The target was acyl carrier protein from Catenulispora, shown here as a single chain: MADLTYEDLVSILVEKFAVQPELIRPGITFGDLEIDSLFLVELLLVVEREVQAAIPDDAISAQDTLERAVDIVREQVTAAGTR
The starting binder was an antibody Fv, its heavy chain (HC) and light chain (LC) each numbered sequentially from its own first residue: VH: EVQLVESGGGLVQPGGSLRLSCAASGFDVYEDSIHWVRQAPGKGLEWLGEIHPKLSYIDYADSVKGRFTISADTSKNTAYLQMNSLRAEDTAVYYCARELTDGNSHALAYWGQGTLVTVSS VL: DIQMTQSPSSLSASVGDRVTITCRASQDIKNKLAWYQQKPGKAPKLLIYSADTLESGVPSRFSGSGSGTDFTLTISSLQPEDFATYYCQQDYTATSTFGQGTKVEIK

In silico complex, binder last:
């Protein structure tokens, strides 16, 4: 299973979702980046391909920080591996 | 209790180098952002940069990028500011600071006492 | 970089006066604005974060307002211990910036 790093998530946001890099720093949330629930679903589809594991559509919310989202994805990947 | 203590300031000649330390207690430097801020005599506050060791994140103000390097030694719970190619305008009190524990703000709630750097021939 | 312009640069006021300091950002920073107090020889002290949220232990005579580009710090009844320099800071972008400061002198 591929691991998702914080740097991987930042690269996805900048390169595929056109997030302004100057806004990204520790503690920023998806809401601060103006990424709503619909964009989060699209983001999760990209992340699922990267980690090759299913991630629930509601696993991440706009109130989550980027680093929290990385932890959530890792938890989902671990859970998928144990099934 | 969160505490930050800067050290390593002093007199240095133009073109010289100096390394400042920010010794932290009451929290784990590995898990948090540490900021450097300076204040020239009689002047305002200038943000210099940020490090978050766990995330391998370092950022710098344009004014010091390329001359200053921020680092941390998490085993000593200490952040560092390496200052190279020092100029007279780098004369200032240097602070380290930690963000508010509320994850919705990056405001600087915890500050050290500052350490004075004087760049003079 | 986002420029933060404070107004006024200095002011004189009497104990009991209502004091207003403004801070203007060069672009929309949402509510990502903090206010600091600094007394001579001391480190800055956080007063307000997220534009209007009072930090723990800060007297209720301090308040903040604004969003977008225009922000205000208000001291409702100036006390002798409030003479200091006040700074705003935007924490919207990764490269944070401070205003130039406002010196408040008593009397």
């Amino acid at each position: 299973m591929a691991d998702l790093t914080y740097e991987d998530l930042v690269s996805i946001l900048v390169e595929k979702f056109a997030v302004q890099p100057e806004l990204i720093r520790p503690g920023i949330t998806f809401g601060d980046l103006e990424i709503d629930s619909l964009f989060l679903v699209e983001l999760l589809l990209v992340v699922e391909r990267e980690v090759q594991a299913a991630i629930p559509d509601d696993a991440i919310s706009a109130q989550d920080t980027l680093e929290r989202a990385v932890d959530i994805v890792r938890e989902q990947v671990t859970a998928a591996g144990t099934r | 209790e969160v505490q930050l203590v800067e050290s390593g300031g002093g007199l240095v000649q133009p073109g010289g180098s100096l390394r400042l330390s920010c010794a932290a207690s009451g929290f784990d430097v590995y898990e948090d952002s540490i900021h450097w801020v300076r204040q020239a005599p009689g002047k305002g506050l200038e943000w210099l940069g940020e490090i978050h060791p766990k995330l391998s994140y370092i950022d710098y103000a344009d004014s010091v990028k390329g001359r200053f390097t921020i680092s941390a030694d998490t085993s000593k719970n200490t952040a560092y500011l390496q200052m190279n190619s020092l100029r007279a305008e780098d004369t200032a009190v240097y602070y380290c600071a930690r963000e508010l524990t509320d994850g919705n703000s990056h405001a600087l709630a915890y500050w050290g006492q500052g350490t004075l750097v004087t760049v003079s021939s | 970089d986002i420029q933060m312009t404070q107004s006024p640069s200095s002011l004189s006021a009497s104990v009991g006066d209502r004091v207003t300091i403004t801070c203007r950002a060069s672009q929309d920073i949402k509510n990502k604005l903090a206010w600091y107090q600094q007394k001579p020889g001391k480190a800055p002290k956080l007063l307000i974060y997220s534009a209007d949220t009072l930090e723990s232990g800060v007297p209720s005579r301090f308040s903040g307002s604004g969003s977008g580009t225009d922000f205000t710090l208000t001291i409702s009844s100036l006390q002798p211990e409030d003479f200091a320099t006040y700074y705003c800071q935007q924490d919207y972008t990764a490269t944070s910036t401070f205003g130039q400061g406002t010196k408040v002198e008593i009397k």

Every gain, loss or lack of effect described here, like every structure, was computed rather than measured.

### Trial 1: HC Leu108 to Phe

The starting antibody served as the first template, the best design so far against which each mutant was compared. This change swapped one greasy side chain for a larger, aromatic one near the end of CDR-H3. Leu108 had no steady contact with the target.

For the Leu108 to Phe mutant, the interface with the target was predicted to bind better, and Phe108 was carried into the template. The new ring did not settle against the target either, so the contacts do not explain the gain. An indirect effect, through the shape of the loop, is possible but unproven.

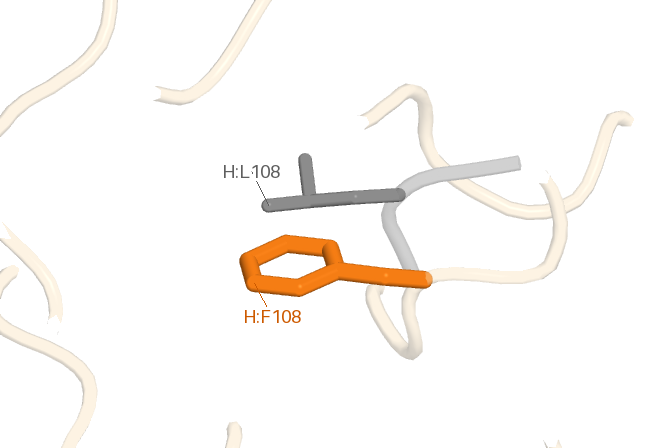
HC Leu108 to Phe, with the old side chain in gray and the new one in orange; no target residue, which would be blue, lay close enough to be drawn. Dashes in these pictures mark polar contacts in a single prediction; the discussion ignores those that don't recur across predictions.

### Trial 2: HC Leu55 to Lys

Leu55 sat in CDR-H2, where its greasy side chain rested against the target's Pro26 and Glu67. The change put a long, positively charged side chain in its place.

Carrying Leu55 to Lys, the binder was predicted to bind far worse than the template, which stayed as it was. The modelled complex was too uncertain for any new contacts to be read from it. A likely reason is that a charged group was a poor replacement for a greasy one beside Pro26, even with the acidic Glu67 close by.

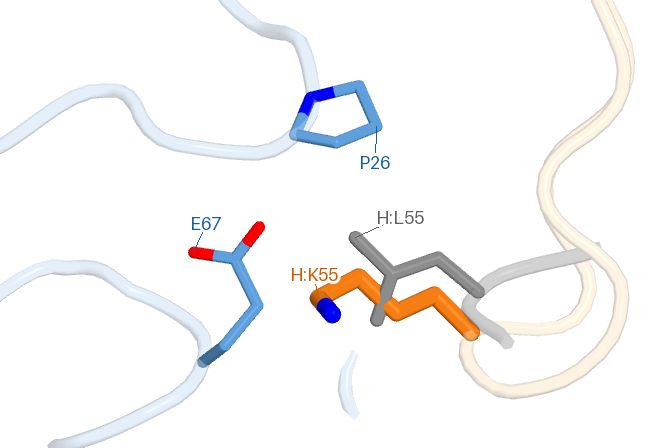
HC Leu55 to Lys, drawn with the target's Pro26 and Glu67.

### Trial 3: HC Gly103 to Asn

Gly103 lay in the middle of CDR-H3 and only grazed the target's Gly27. The change gave this bare position a polar side chain.

Predicted affinity for the target following Gly103 to Asn was maintained, with the template as reference, and the template was kept unchanged. Asn103 formed no steady contact with the target. With so little touching before or after, a neutral result is unsurprising.

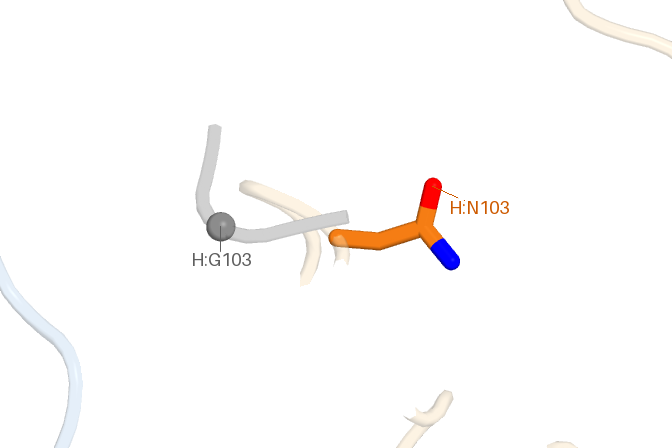
HC Gly103 to Asn, with no target residue close enough to be drawn.

### Trial 4: LC Tyr92 to Trp

Tyr92, in CDR-L3, laid its ring against the target's Leu23. The change kept an aromatic side chain but made it bulkier.

For the Tyr92 to Trp mutant, the interface with the target was predicted to bind worse, so the template did not change. Trp92 still packed against Leu23, and its backbone gained a hydrogen bond to the target's Arg25, while the backbone of the neighboring LC Thr93 lost its own bond to that arginine. The larger ring may have fitted less well here, since keeping the Leu23 contact was not enough.

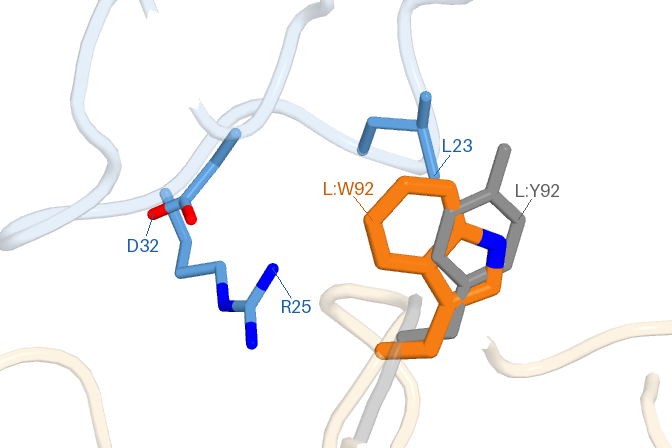
LC Tyr92 to Trp, drawn with the target's Leu23, Arg25 and Asp32.

### Trial 5: HC Tyr57 to Gln

Tyr57, in CDR-H2, packed its ring against the target's Arg25 and Pro26. The change replaced it with a polar side chain that has no ring.

Carrying Tyr57 to Gln, the binder was predicted to bind far worse than the template, which again stood. No trustworthy arrangement of the complex emerged, so the new contacts are unknown. The loss of the aromatic surface facing Arg25 and Pro26 is the probable cause.

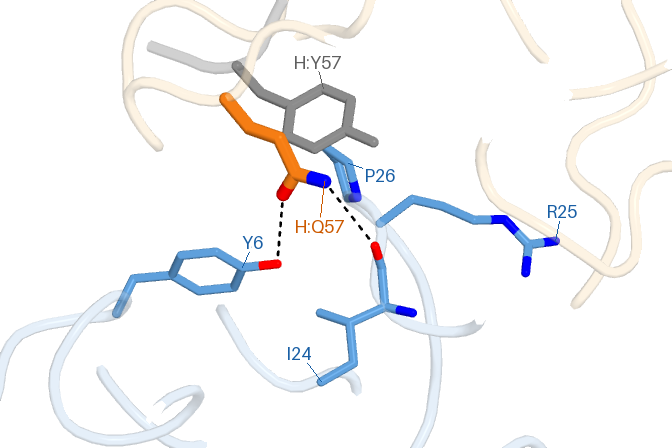
HC Tyr57 to Gln, drawn with the target's Tyr6, Ile24, Arg25 and Pro26.

### Trial 6: LC Thr93 to Asn

Thr93, in CDR-L3, packed against the target's Glu22, and its backbone hydrogen-bonded to Arg25. The change brought in a somewhat larger and more polar side chain.

Predicted affinity for the target following Thr93 to Asn decreased relative to the template, which was retained. Asn93 moved onto the target's Leu23 and lost both earlier contacts. A polar amide against a greasy leucine was probably a poor exchange for them.

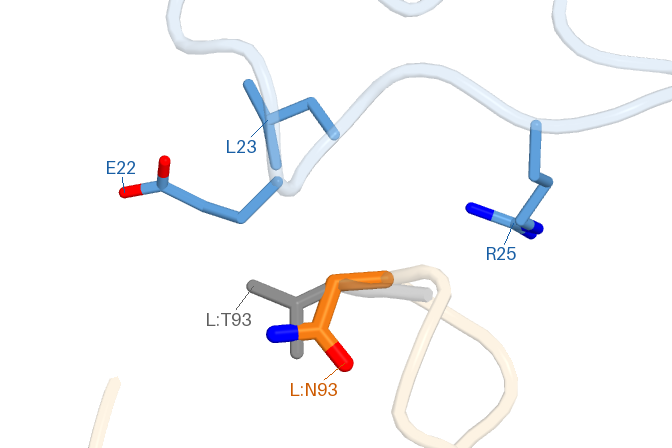
LC Thr93 to Asn, drawn with the target's Glu22, Leu23 and Arg25.

### Trial 7: HC Tyr57 to Phe

This change returned to HC position 57, where the template's Tyr57 packed against the target's Arg25 and Pro26. Phenylalanine keeps the ring and drops only the hydroxyl.

For the Tyr57 to Phe mutant, the interface with the target was predicted to bind no differently, and the template was left alone. Phe57 packed against the same two residues, although LC Ala94 lost its packing on Arg25. Beside the glutamine result, this suggests that the ring mattered at position 57 and the hydroxyl did not.

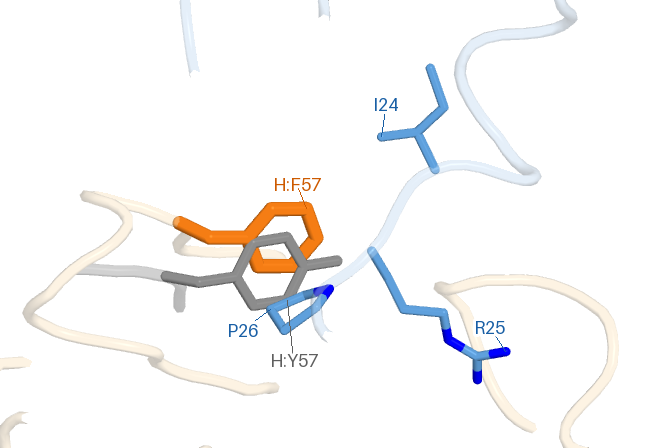
HC Tyr57 to Phe, drawn with the target's Ile24, Arg25 and Pro26.

### Trial 8: HC Leu55 to Tyr

At HC position 55, the template's leucine packed against the target's Pro26 and Glu67. This change tested a large aromatic side chain with a polar tip.

Carrying Leu55 to Tyr, the binder was predicted to bind worse than the template, so Leu55 stayed. Tyr55 packed against Tyr6 and Glu67 and hydrogen-bonded to Asp71, but it gave up Pro26. Elsewhere, LC Tyr92 gained a backbone hydrogen bond to Arg25, while HC His106 and the backbone of LC Thr93 each lost a hydrogen bond to it. The bulkier side chain may have cost more around Pro26 and Arg25 than its new contacts returned.

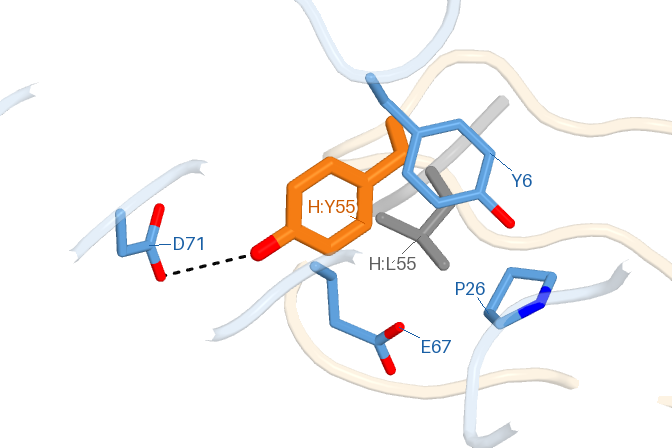
HC Leu55 to Tyr, drawn with the target's Tyr6, Pro26, Glu67 and Asp71.

### Trial 9: HC His106 to Phe

His106, in CDR-H3, hydrogen-bonded to the target's Arg25 and packed against Arg25 and Gly27. The change traded a polar ring for a greasy one.

Predicted affinity for the target following His106 to Phe increased relative to the template, and Phe106 joined Phe108 in the new one. The hydrogen bond was gone, but Phe106 still packed against Arg25 and Gly27 and now reached Ile28 as well. A greasy ring probably suited the greasy Ile28 better than histidine did.

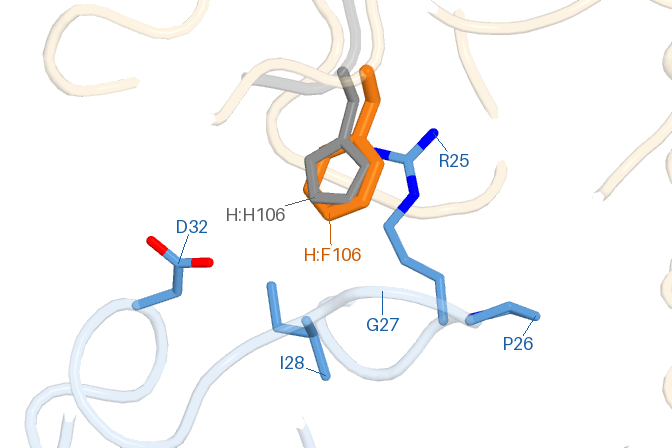
HC His106 to Phe, drawn with the target's Arg25, Pro26, Gly27, Ile28 and Asp32.

### Trial 10: HC Gly103 to Pro

In the current template, HC Gly103 had no steady contact with the target. The change introduced proline, which stiffens the backbone.

For the Gly103 to Pro mutant, the interface with the target was predicted to bind about as well as before, and the template was not replaced. Pro103 made only glancing contact with the target's Gly27, Thr29 and Asp32. Such slight touches probably added little.

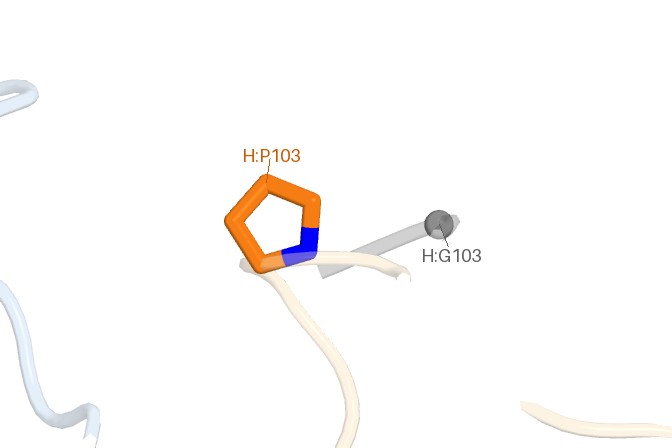
HC Gly103 to Pro, with the old binder laid onto the new pose and no target residue close enough to be drawn.

### Trial 11: HC Leu100 to Pro

Leu100 sat near the start of CDR-H3, without steady contact with the target. This change also placed a rigid proline in the loop.

Carrying Leu100 to Pro, the binder was predicted to bind better than the template, and Pro100 was carried forward with Phe106 and Phe108. Pro100 itself still did not settle on the target, but its surroundings shifted. HC Glu50 and HC Thr101 now packed against Pro26, and the side chain of LC Asp91 formed a salt bridge with Arg25 in place of its backbone hydrogen bond. LC Thr93 lost its packing on Glu22 and its backbone bond to Arg25. The stiffer backbone may have helped the loop hold a favorable shape.

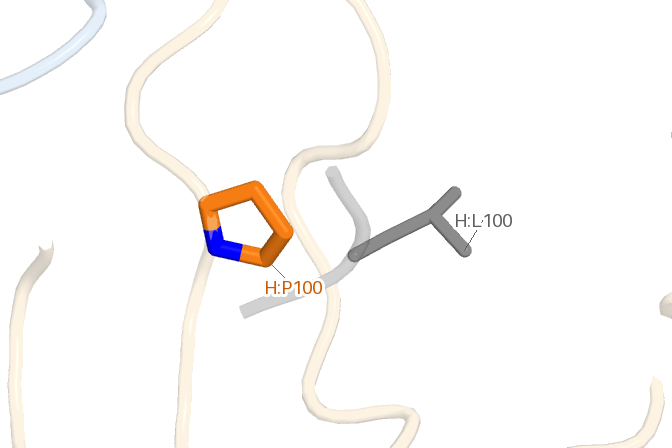
HC Leu100 to Pro, with the old binder laid onto the new pose and no target residue close enough to be drawn.

### Trial 12: LC Asp91 to Gly

In the new template, Asp91 of CDR-L3 held its salt bridge with the target's Arg25. The change removed the side chain and its charge.

Predicted affinity for the target following Asp91 to Gly decreased relative to the template, which kept its aspartate. Gly91 had no steady contact with the target. Next to it, LC Tyr92 lost its packing on Ile28 and its side chain's hydrogen bond to the backbone of Asp32, and LC Ala94 came away from Arg25. Losing the negative charge opposite Arg25 likely contributed.

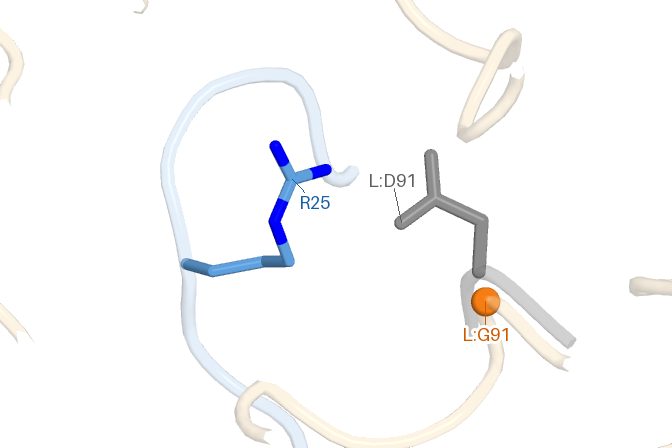
LC Asp91 to Gly, drawn with the target's Arg25.

### Trial 13: HC Gly103 to Pro

The same change at HC position 103 was tried again, now with Pro100 in the template. Here Gly103 brushed the target's Gly27, Thr29 and Thr65.

For the Gly103 to Pro mutant, the interface with the target was this time predicted to bind worse, so the glycine remained. Pro103 packed more firmly against Thr29 and Thr65, and LC Ala94 shifted from Arg25 to Glu22. HC Lys54, however, lost its salt bridge with Asp71, which may have outweighed the local gain.

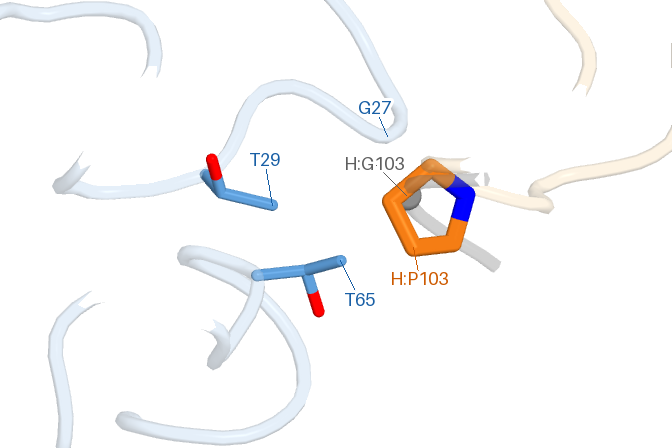
HC Gly103 to Pro in the later template, drawn with the target's Gly27, Thr29 and Thr65.

### Trial 14: LC Thr93 to Val

By now LC Thr93 made only light contact with the target's Glu22, Leu23 and Arg25. Valine has a similar size but no hydroxyl.

Carrying Thr93 to Val, the binder was predicted to bind worse than the template, and the threonine was kept. Val93 touched the same three residues just as lightly. HC Glu50 gained a salt bridge with Arg25 and LC Asp91 a backbone hydrogen bond to it, while LC Ala94 lost its packing there. These contacts do not clearly explain the drop.

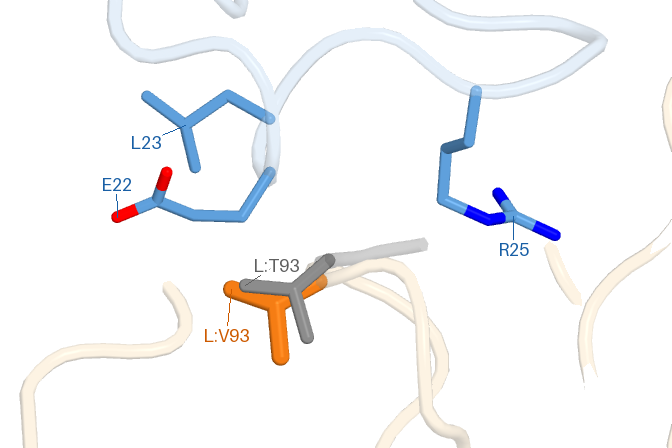
LC Thr93 to Val, drawn with the target's Glu22, Leu23 and Arg25.

### Trial 15: HC Glu50 to Ala

Glu50, in CDR-H2, packed against the target's Pro26. The change cut the side chain short and removed its charge.

Predicted affinity for the target following Glu50 to Ala was maintained, and the template was unaltered. Ala50 no longer reached the target steadily. The Pro26 contact from Glu50 was probably dispensable, since other HC residues also covered that proline.

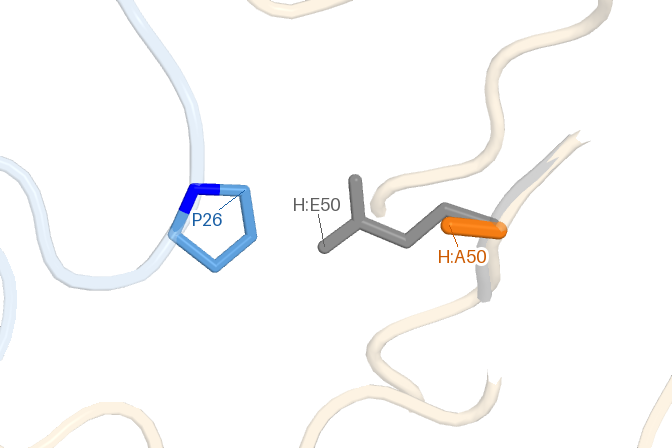
HC Glu50 to Ala, drawn with the target's Pro26.

### Trial 16: LC Asp91 to Glu

The template's LC Asp91 formed a salt bridge with the target's Arg25. Glutamate carries the same charge on a longer side chain.

For the Asp91 to Glu mutant, the interface with the target was predicted to bind worse, leaving the template in place. Glu91 kept the salt bridge, yet LC Tyr92 lost its contacts with Ile28 and the backbone of Asp32, and LC Ala94 lost Arg25, just as with glycine. The extra length may have disturbed these neighbors, so charge alone was not enough.

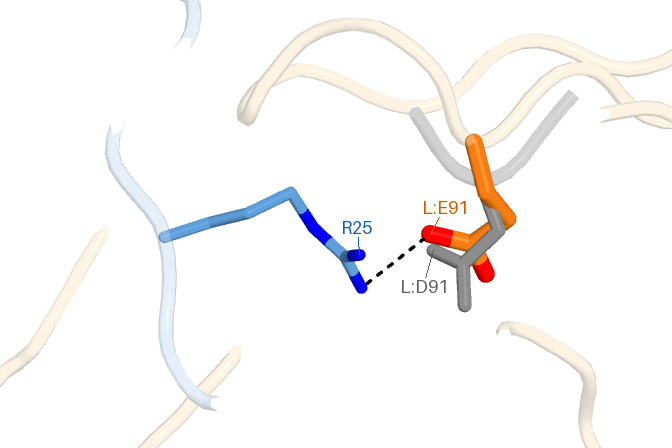
LC Asp91 to Glu, drawn with the target's Arg25.

### Trial 17: HC Glu99 to Trp

Glu99, at the start of CDR-H3, formed a salt bridge with the target's Arg25 in the template. The change replaced its negative charge with a large, neutral aromatic side chain.

Carrying Glu99 to Trp, the binder was predicted to bind far worse than the template, which stood. Trp99 packed against Arg25, but HC Tyr57 lost its packing there, and HC Phe106 lost both Arg25 and Gly27. Losing the opposite charge while adding bulk probably hurt, though this one mutant cannot separate the two.

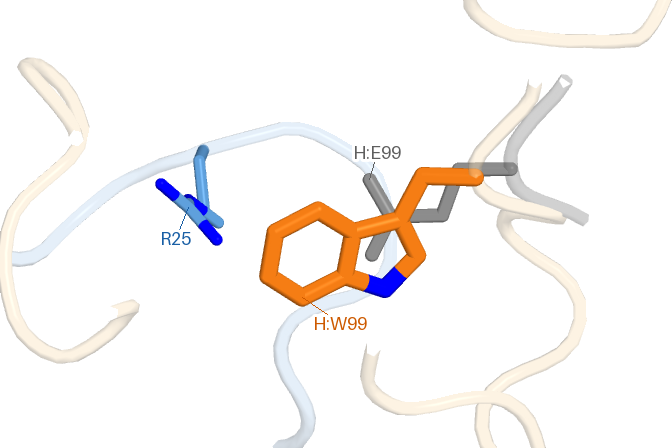
HC Glu99 to Trp, drawn with the target's Arg25.

### The best design

The best design overall was the template holding HC Leu108 to Phe, His106 to Phe and Leu100 to Pro. It was predicted to bind far better than the starting antibody. Only Phe106 touched the target directly.

The best design, HC and LC: VH: EVQLVESGGGLVQPGGSLRLSCAASGFDVYEDSIHWVRQAPGKGLEWLGEIHPKLSYIDYADSVKGRFTISADTSKNTAYLQMNSLRAEDTAVYYCAREPTDGNSFAFAYWGQGTLVTVSS VL: DIQMTQSPSSLSASVGDRVTITCRASQDIKNKLAWYQQKPGKAPKLLIYSADTLESGVPSRFSGSGSGTDFTLTISSLQPEDFATYYCQQDYTATSTFGQGTKVEIK

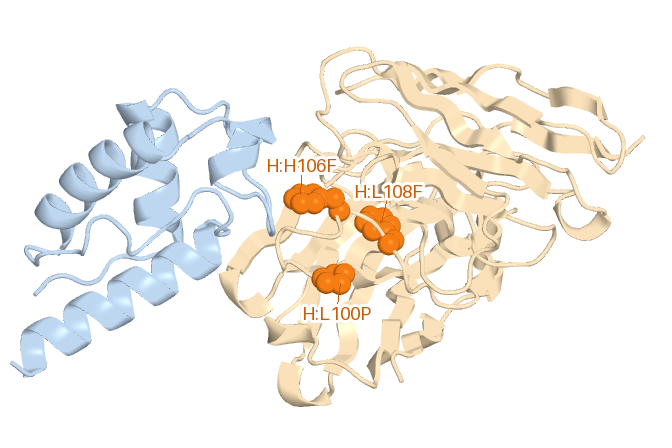
The whole complex of the best design, with the target in pale blue, the binder in pale orange, and the side chains at HC 100, 106 and 108 that differ from the start as orange spheres.

### What this target wants from a binder

The predictions favored a binder that surrounded the target's Arg25 and Pro26 with aromatic, greasy and acidic side chains. HC position 57 needed an aromatic ring, with or without a hydroxyl. HC position 55 favored leucine over both lysine and the bulkier tyrosine. At HC position 106, phenylalanine was preferred to histidine, probably for its greasy contact with Ile28.

Around Arg25, HC Glu99 and LC Asp91 each supplied a negative charge. At LC position 91 the length also mattered, as neither glycine nor glutamate matched aspartate. LC Tyr92 was better left as it was than enlarged to tryptophan, and LC Thr93 was favored over asparagine and valine, for reasons the contacts leave partly open. HC Glu50 appeared free to change, at least to alanine.

CDR-H3 also responded to changes away from the interface. Pro100 and Phe108 were favored without touching the target, perhaps by shaping the loop. Proline at HC position 103 was neutral before Pro100 was present and unfavorable after, so a change there is best judged again whenever the loop changes.

LC Lys30 and Lys32, modelled in salt bridges with the target's Glu34 and Asp32, were never varied. Keeping them is sensible, but their importance remains untested. The predictions advise most strongly against placing a positive charge at HC position 55, losing the ring at HC position 57, or putting a bulky neutral side chain at HC position 99.